# Designing a minibinder against an archaeal ArsR-type protein

The target is an archaeal protein with an ArsR-type helix-turn-helix domain, and the sequence used may be only one domain of it.

Target sequence: MLVDVLGKNPEVRILDHFLLHEDFEYTKSEIAKYAGISRATVYEKLPAILSNGLLVESKKIGKIVLYRLNLENPVVKELRALNFQIARNMAEVATGHIEPTIKKVSASSGVGVPA

Starting binder, 89 residues: HNEVFTIIAKKKLSKFKVFEILRTITQEALRRAEEQGKTVKVEAESKDGEIEINLSGASRKTMLKLDSFIEIILKMLDKNDVVVDIIIQ

Predicted starting complex, target first:
Amino acid sequence: MLVDVLGKNPEVRILDHFLLHEDFEYTKSEIAKYAGISRATVYEKLPAILSNGLLVESKKIGKIVLYRLNLENPVVKELRALNFQIARNMAEVATGHIEPTIKKVSASSGVGVPA
Amino acid sequence: HNEVFTIIAKKKLSKFKVFEILRTITQEALRRAEEQGKTVKVEAESKDGEIEINLSGASRKTMLKLDSFIEIILKMLDKNDVVVDIIIQ
């Protein structure tokens, strides 16, 4: 995913988790758990991610805030497209040995053709 | 015309990487299908048999069904290579 191309820094780990789970919402504690970073790191890094509009507050239940991927943001749309191409590239690269899409597809099948 | 993504999952691969690839590609296929008024079929075949699931929409409920189906694929992968077709139809 993004971490496989851009590295495993906290911001990329957070975004990678949300890109894998586009329709899910998480608390800060869950973000820390699933991104494999400390709660302190989430508190430090999350404000900039929110300020850039990449995540949004989805719900607030008392003191607990749930966050989700901001699918409306054009930057997020490009990150989704990039992550899809990373997944396809990993499917084509021998290290994964997941073969590319080369089966019969429609005339508009740019996907997998050069492979 | 049906759009098809074919993934050949080799037995030696990391299960977590196979999960990430299948989930990411199928999530995109579901979003594309929804925009086109279509559905997604996921077929998995190995020497030990074949399984399939029909999915509609990219909702949380659908993604949980997909996650359960991928777990079955990962169990098949313990024994043999698996060919997975993700079909927008």

The site combines a target helix bearing Arg80, Phe84, Ala87 and Met90 with Met1 and the stretch from Leu20 to Phe24. The binder meets it mainly through its first helix, while its second helix rests against target Phe24.

Every structure and binding outcome here is a computational prediction, with no assay behind it. Each candidate carries binder mutations and is compared with the template, the best design so far.

## Arg23Asn/Met63Ile

Does Arg23Asn/Met63Ile leave the binder's affinity intact?

Prediction: No, affinity drops sharply, and no reliable pose emerges. In the template, Arg23 hydrogen-bonds to the backbone of target Leu20 and lies against Leu20 and His21, while Met63 contacts target Phe24. The shorter replacements may not reach these partners, but either mutation could be responsible.

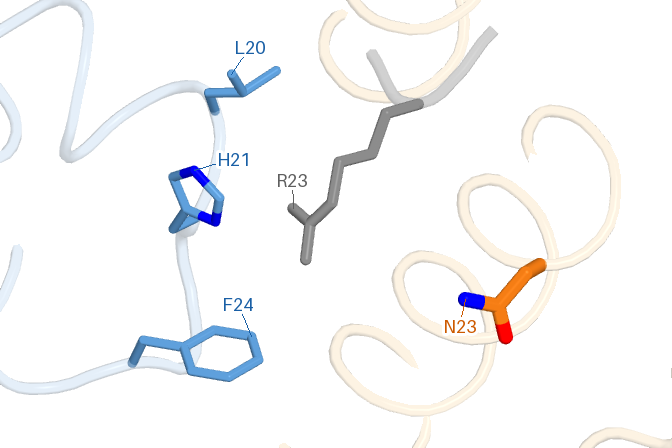
Arg23Asn overlaid on the template's pose near target Leu20, His21 and Phe24, with the old side chain gray, the new one orange and target residues blue. In every panel, a dashed line is a polar contact in that particular model; the text goes by what most predictions agree on, which may be fewer bonds.

## Ile8Pro/Glu20Met/Val84Ile

What is the binding verdict on Ile8Pro/Glu20Met/Val84Ile?

Prediction: Unfavorable, with weaker binding. Met20 removes a negative charge near target Asp4 and adds contact with target Leu20, and Pro8 reaches target Thr95. Binder position 84 makes no lasting contact. However, the pose shifts, and Lys17 loses its salt bridge to target Asp4 and Gln27 its hydrogen bond to the target Glu22 side chain. Proline may also disturb the first strand, since it lacks a backbone hydrogen-bond donor.

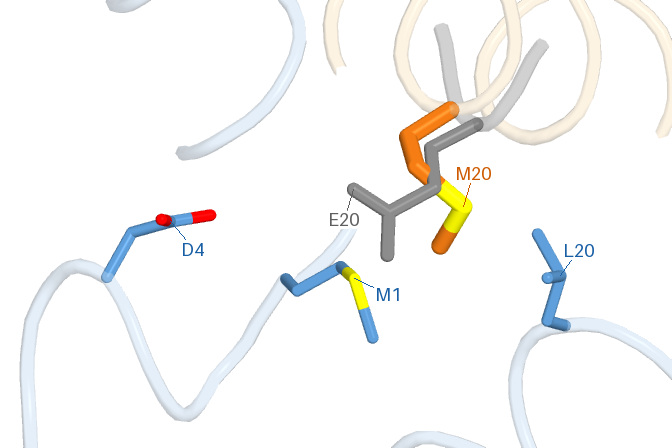
Glu20Met with target Met1, Asp4 and Leu20.

## Leu13Glu/Ile21Glu

Does Leu13Glu/Ile21Glu give tighter, looser or the same binding?

Prediction: Much looser, with no dependable pose. Leu13, in a loop, has no lasting target contact in the template, but Ile21 in the first helix sits against target Met90. Burying a charge on that nonpolar surface is a plausible cost, though it is not tested alone.

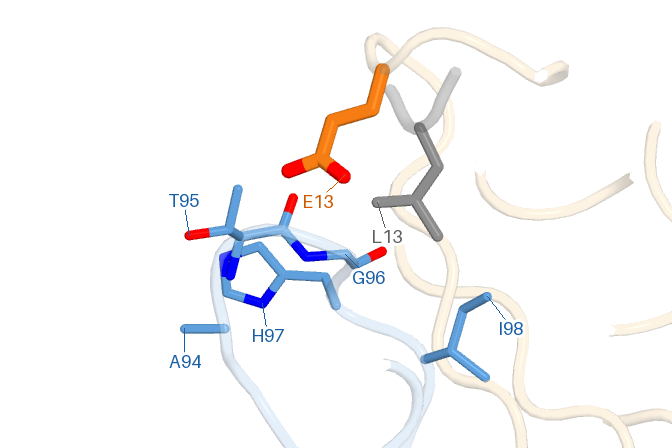
Leu13Glu overlaid on the template's pose beside target Ala94 to Ile98.

## Arg23His/Glu28Lys

Is Arg23His/Glu28Lys the better binder?

Prediction: No, it is far worse, and its placement is uncertain. Histidine may fall short of the target Leu20 backbone that Arg23 reaches. Glu28 lies against target Phe84, and lysine reverses its charge on a helix facing target Arg80 and Arg88. Either could hurt.

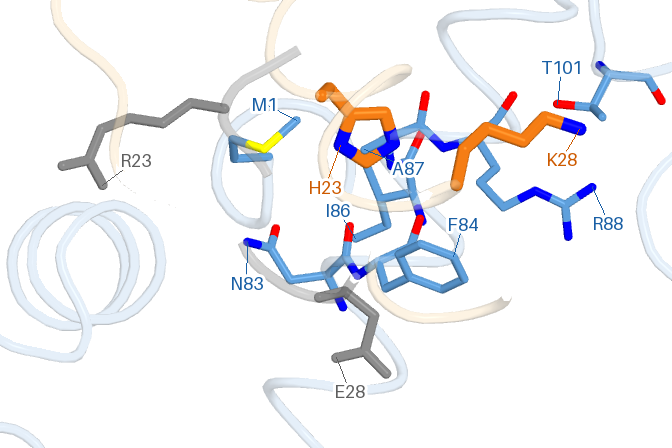
Arg23His/Glu28Lys overlaid on the template's pose, with target residues including Phe84, Ala87 and Arg88.

## Ile8Thr/Phe19Gln/Ala58Tyr

Does binding get worse or better with Ile8Thr/Phe19Gln/Ala58Tyr?

Prediction: Much worse, most likely, with no convincing pose. In the template, Ile8 has no lasting target contact, Phe19 only grazes target Leu20, and Ala58 grazes target Asp23. Such light contacts do not explain the loss.

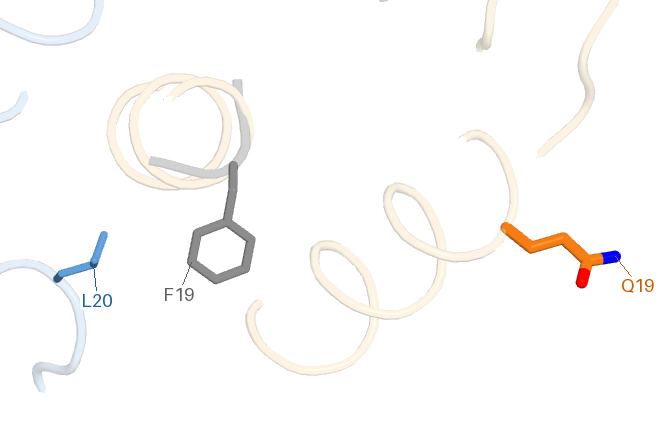
Phe19Gln overlaid on the template's pose near target Leu20.

## Phe5Leu/Ile8Leu

Does affinity survive Phe5Leu/Ile8Leu?

Prediction: Yes, it is essentially intact. As the pose shifts, position 5 in the first strand trades target Phe84 for Ile98, and Leu8 meets target Thr95. Both side chains stay hydrophobic, which may make the exchange easy. With no gain, the template stays.

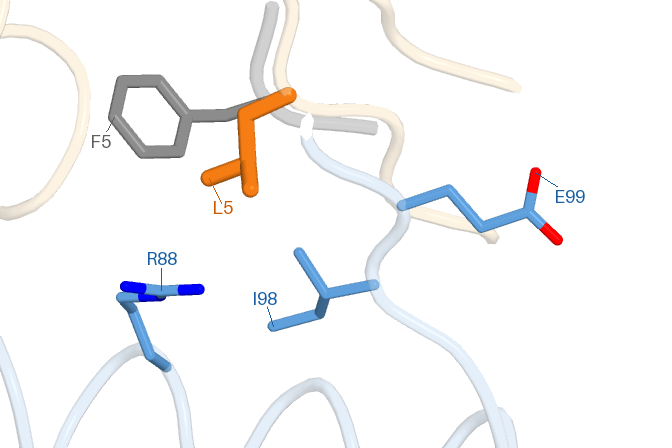
Phe5Leu near target Arg88, Ile98 and Glu99, with the old binder overlaid on the new pose.

## Ile8Gln

What is the verdict on binding for Ile8Gln?

Prediction: Strongly unfavorable, with far weaker binding and no reliable pose. Ile8 has no lasting target contact to lose, so the interface offers no explanation. This strand position may need a hydrophobic side chain to support the binder's fold, which would fit the results with leucine and threonine.

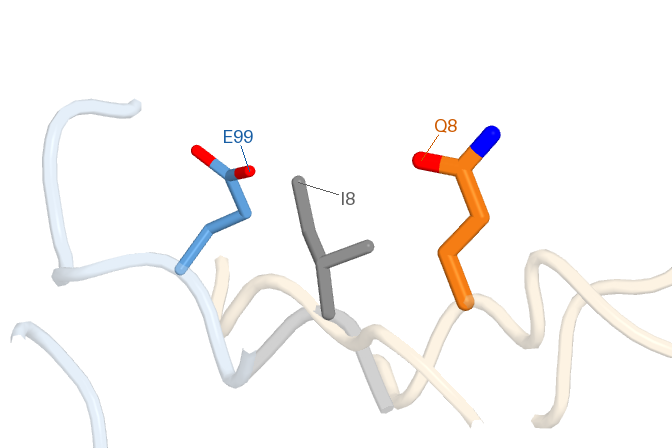
Ile8Gln overlaid on the template's pose near target Glu99.

## Lys17Gly/Arg23Ile

Is binding tighter, looser or unchanged with Lys17Gly/Arg23Ile?

Prediction: Far looser, and the binder finds no clear placement. Glycine cannot reproduce Lys17's salt bridge to target Asp4 or its contact with Met90, and it tends to destabilize helices. Isoleucine cannot supply Arg23's hydrogen bond. Arg23 looks important, but each replacement has come with another mutation.

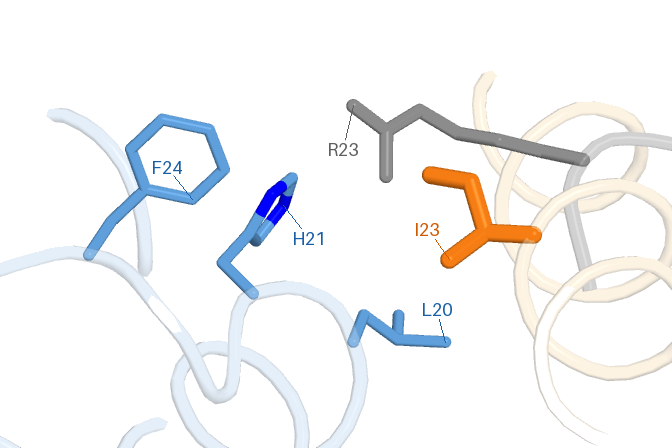
Arg23Ile with target Leu20, His21 and Phe24.

## Leu13Tyr/Arg31Val

Does Leu13Tyr/Arg31Val make the better binder?

Prediction: No, it is comparable. Tyr13 gains contact with target Ala94 and a hydrogen bond to its backbone, while Val31 removes a positive charge near target Arg80. Both look helpful, but the pose shifts and Thr24 leaves target Met1, so gains and losses may cancel. The template is unchanged.

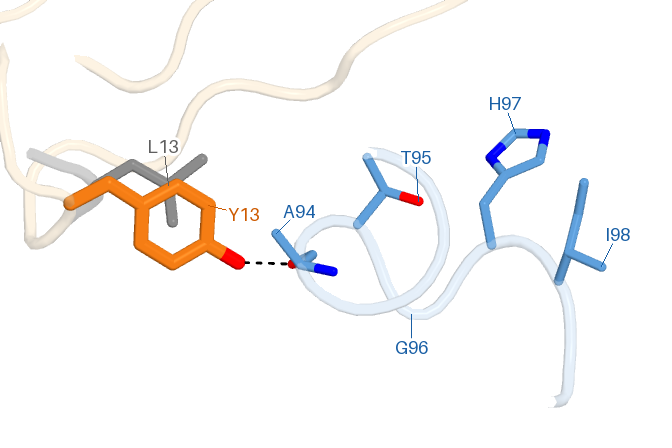
Leu13Tyr beside target Ala94 to Ile98.

## Ala58Gly/Ser59Asn

Which way does binding move with Ala58Gly/Ser59Asn?

Prediction: It most likely improves. These loop positions only brush target Asp23, before and after, and Thr24 loses target Met1 as the pose shifts, so contacts do not explain the gain. Glycine and asparagine tolerate unusual backbone angles and may ease the turn into the second helix. This candidate becomes the template.

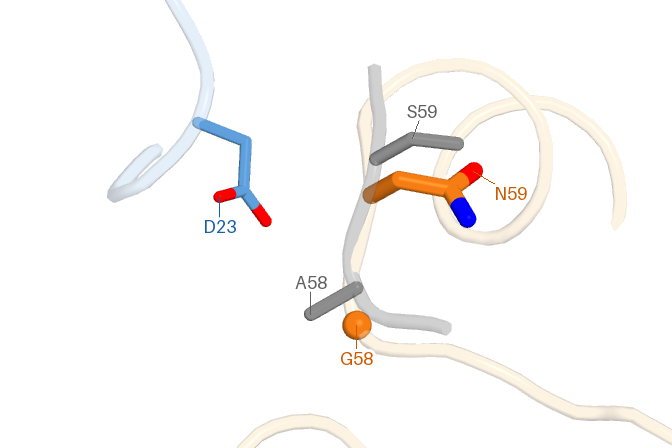
Ala58Gly/Ser59Asn near target Asp23.

## Thr24Tyr

Does Thr24Tyr leave affinity intact?

Prediction: No, affinity drops. Thr24, in the first helix, sits against target Asn83 and Ala87. Tyrosine gives up Ala87 but reaches target Met1, Leu19, Leu20 and Phe84, and hydrogen-bonds to the Arg80 backbone. The pose shifts, suggesting that the ring wedges the helix out of a better fit despite its wider contact.

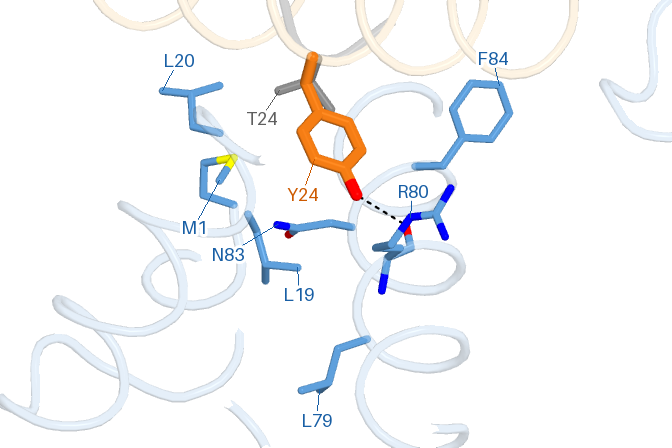
Thr24Tyr among target residues including Met1, Leu20, Arg80, Asn83 and Phe84.

## Glu20Arg

What is the binding verdict on Glu20Arg?

Prediction: Indifferent, with no real change. Glu20 contacts target Met1 and sits near the like-charged Asp4. Arginine keeps Met1, adds target Leu20 and forms a salt bridge to target Asp16, but Lys17 loses its bridge to Asp4. The trade appears even, and the template keeps Glu20.

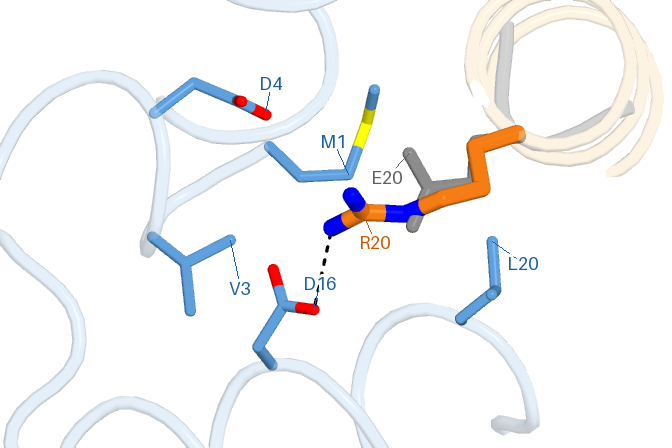
Glu20Arg with target Met1, Val3, Asp4, Asp16 and Leu20.

## Gln27Arg

Does Gln27Arg bind more tightly, more loosely or the same?

Prediction: More tightly. Gln27, in the first helix, hydrogen-bonds to target Glu22 and the backbone of Leu19 and Glu22. Arginine replaces these bonds with salt bridges to target Glu22 and Asp23, so a long positive side chain seems to suit this acidic loop. Thr24 also moves from target Asn83 back to Met1, and Ile7 leaves target Ala91. Arg27 joins the template.

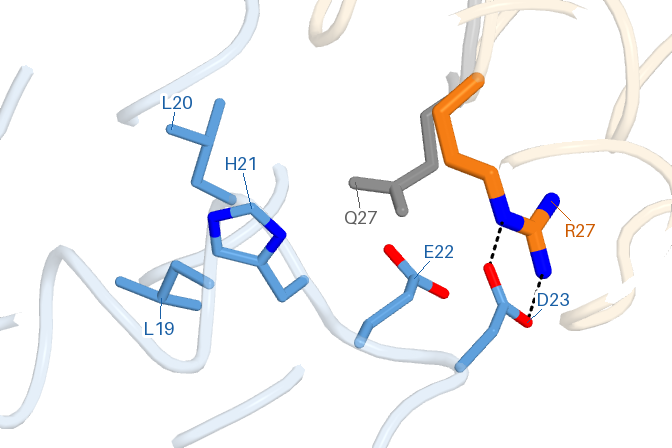
Gln27Arg beside target Leu19 to Asp23.

## Ile8Met/Gln89Leu

Is Ile8Met/Gln89Leu the better binder?

Prediction: No, the two are comparable. Ile8 now contacts target Thr95 and His97, and methionine keeps only Thr95 while preserving hydrophobic character. Position 89, at the binder's end, has no lasting target contact either way. Neither mutation is kept from this candidate.

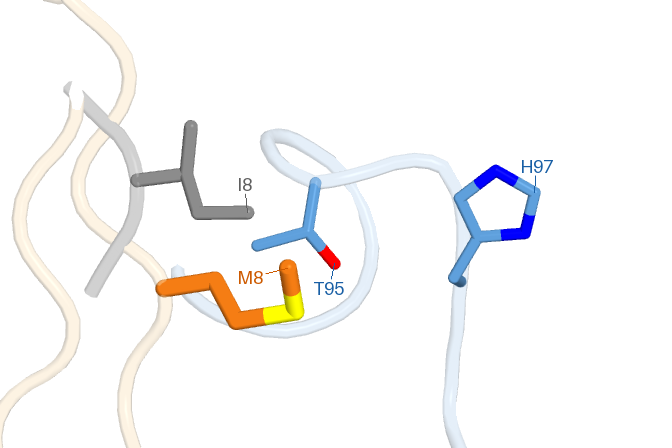
Ile8Met with target Thr95 and His97.

## Ile8Pro/Arg27Gln/Gly58Val

Does binding get worse or better with Ile8Pro/Arg27Gln/Gly58Val?

Prediction: Worse, most likely. Gln27 regains a hydrogen bond to the target Leu19 backbone but forfeits the salt bridges to Glu22 and Asp23, undoing an earlier gain. Pro8 loses target His97, and Val58 only skims Glu22. Both may also strain the backbone, so the cost cannot be divided.

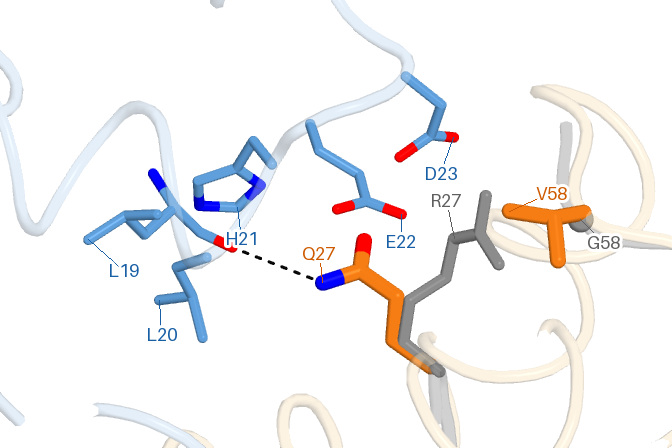
Arg27Gln/Gly58Val near target Leu19 to Asp23.

## Ile8Met/Glu20Tyr/Ile53Lys

Does Ile8Met/Glu20Tyr/Ile53Lys leave affinity intact?

Prediction: No, affinity actually increases. Tyr20 removes the charge near target Asp4 and lies against target Met1, Asn83, Ala87 and Met90, hydrogen-bonding to the Asn83 side chain and the backbone of Met1 and Asn83. In the shifted pose, Phe16 gains target Met1 and Leu20, Thr24 returns from Met1 to Asn83, and Lys17's salt bridge is lost.

Met8 keeps target Thr95, and Lys53, in the third strand, makes no lasting contact. Tyr20 is the likeliest contributor, though it is not isolated. All three mutations enter the template.

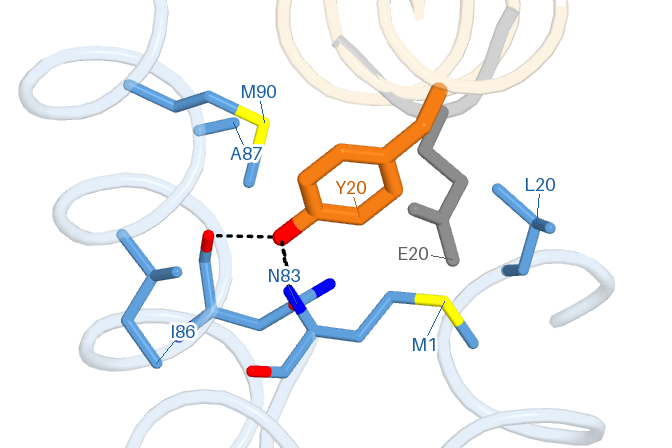
Glu20Tyr among target Met1, Leu20, Asn83, Ile86, Ala87 and Met90.

## Tyr20Glu/Arg31Lys

What is the verdict on binding for Tyr20Glu/Arg31Lys?

Prediction: Very unfavorable, with much weaker binding. Glutamate loses the tyrosine's hydrogen bonds and its contacts with target Asn83, Ala87 and Met90, and again sits near Asp4. Phe16's contacts vanish too, although Lys17's salt bridge returns. Lys31 meets target Arg80 much as arginine does, which points to position 20 as the main cause.

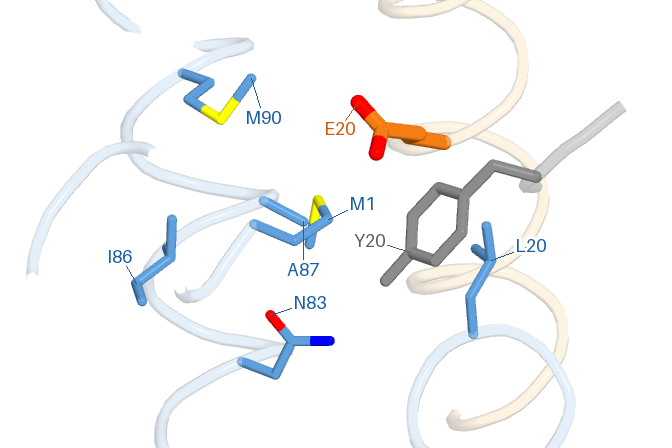
Tyr20Glu with target Met1, Leu20, Asn83, Ile86, Ala87 and Met90.

## Arg27Asn

Is binding tighter, looser or the same with Arg27Asn?

Prediction: Looser. Asparagine hydrogen-bonds to target Glu22 but cannot replace the salt bridges to Glu22 and Asp23. In the shifted pose, Glu28 pairs with target Arg80 and Arg31 with Asp23, apparently without making up the loss. As with glutamine, a shorter, neutral side chain seems to serve this loop less well.

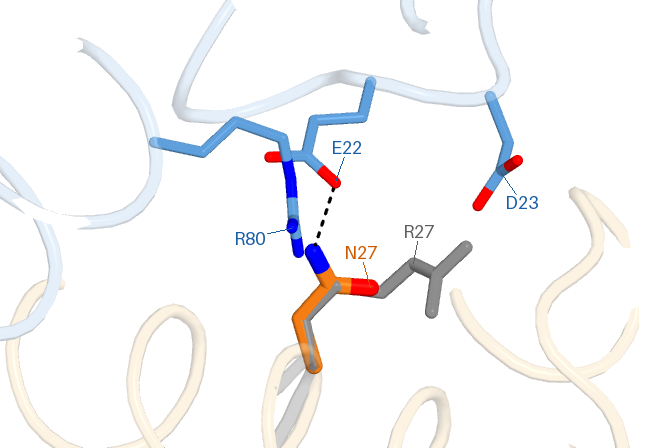
Arg27Asn near target Glu22, Asp23 and Arg80, with the old binder overlaid on the new pose.

## What the predictions favor

The best design carries Ile8Met/Glu20Tyr/Gln27Arg/Ile53Lys/Ala58Gly/Ser59Asn. It is predicted to bind far better than the starting binder, with a confidently modelled interface.

Final sequence: HNEVFTIMAKKKLSKFKVFYILRTITREALRRAEEQGKTVKVEAESKDGEIEKNLSGGNRKTMLKLDSFIEIILKMLDKNDVVVDIIIQ

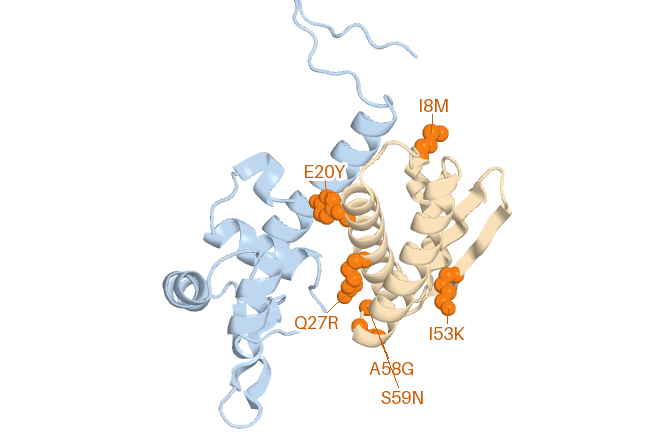
The final complex, with the target pale blue, the binder pale orange and side chains that differ from the start as orange spheres.

The predictions favor a first helix anchored by Tyr20, whose ring and hydroxyl suit the surface around target Met1 and Asn83, and by Arg27, which complements target Glu22 and Asp23. Between them, Arg23 reaches the target Leu20 backbone, and position 24 does better with compact threonine than with tyrosine.

Nonpolar contacts complete the modelled interface: Phe16 on target Met1 and Leu20, Ile21 on Met90 and Ala91, Phe5 and Ile25 on Phe84, and Met63 and Leu64 on Phe24. Position 8 appears to need a hydrophobic residue such as isoleucine, leucine or methionine, and the loop favors Gly58 and Asn59 as a pair.

The predictions argue against glutamine at 8, bulk at 24, a neutral amide at 27 and a return to glutamate at 20. On evidence from combined mutations only, they also discourage replacing Arg23, charging position 21, or putting proline or threonine at 8.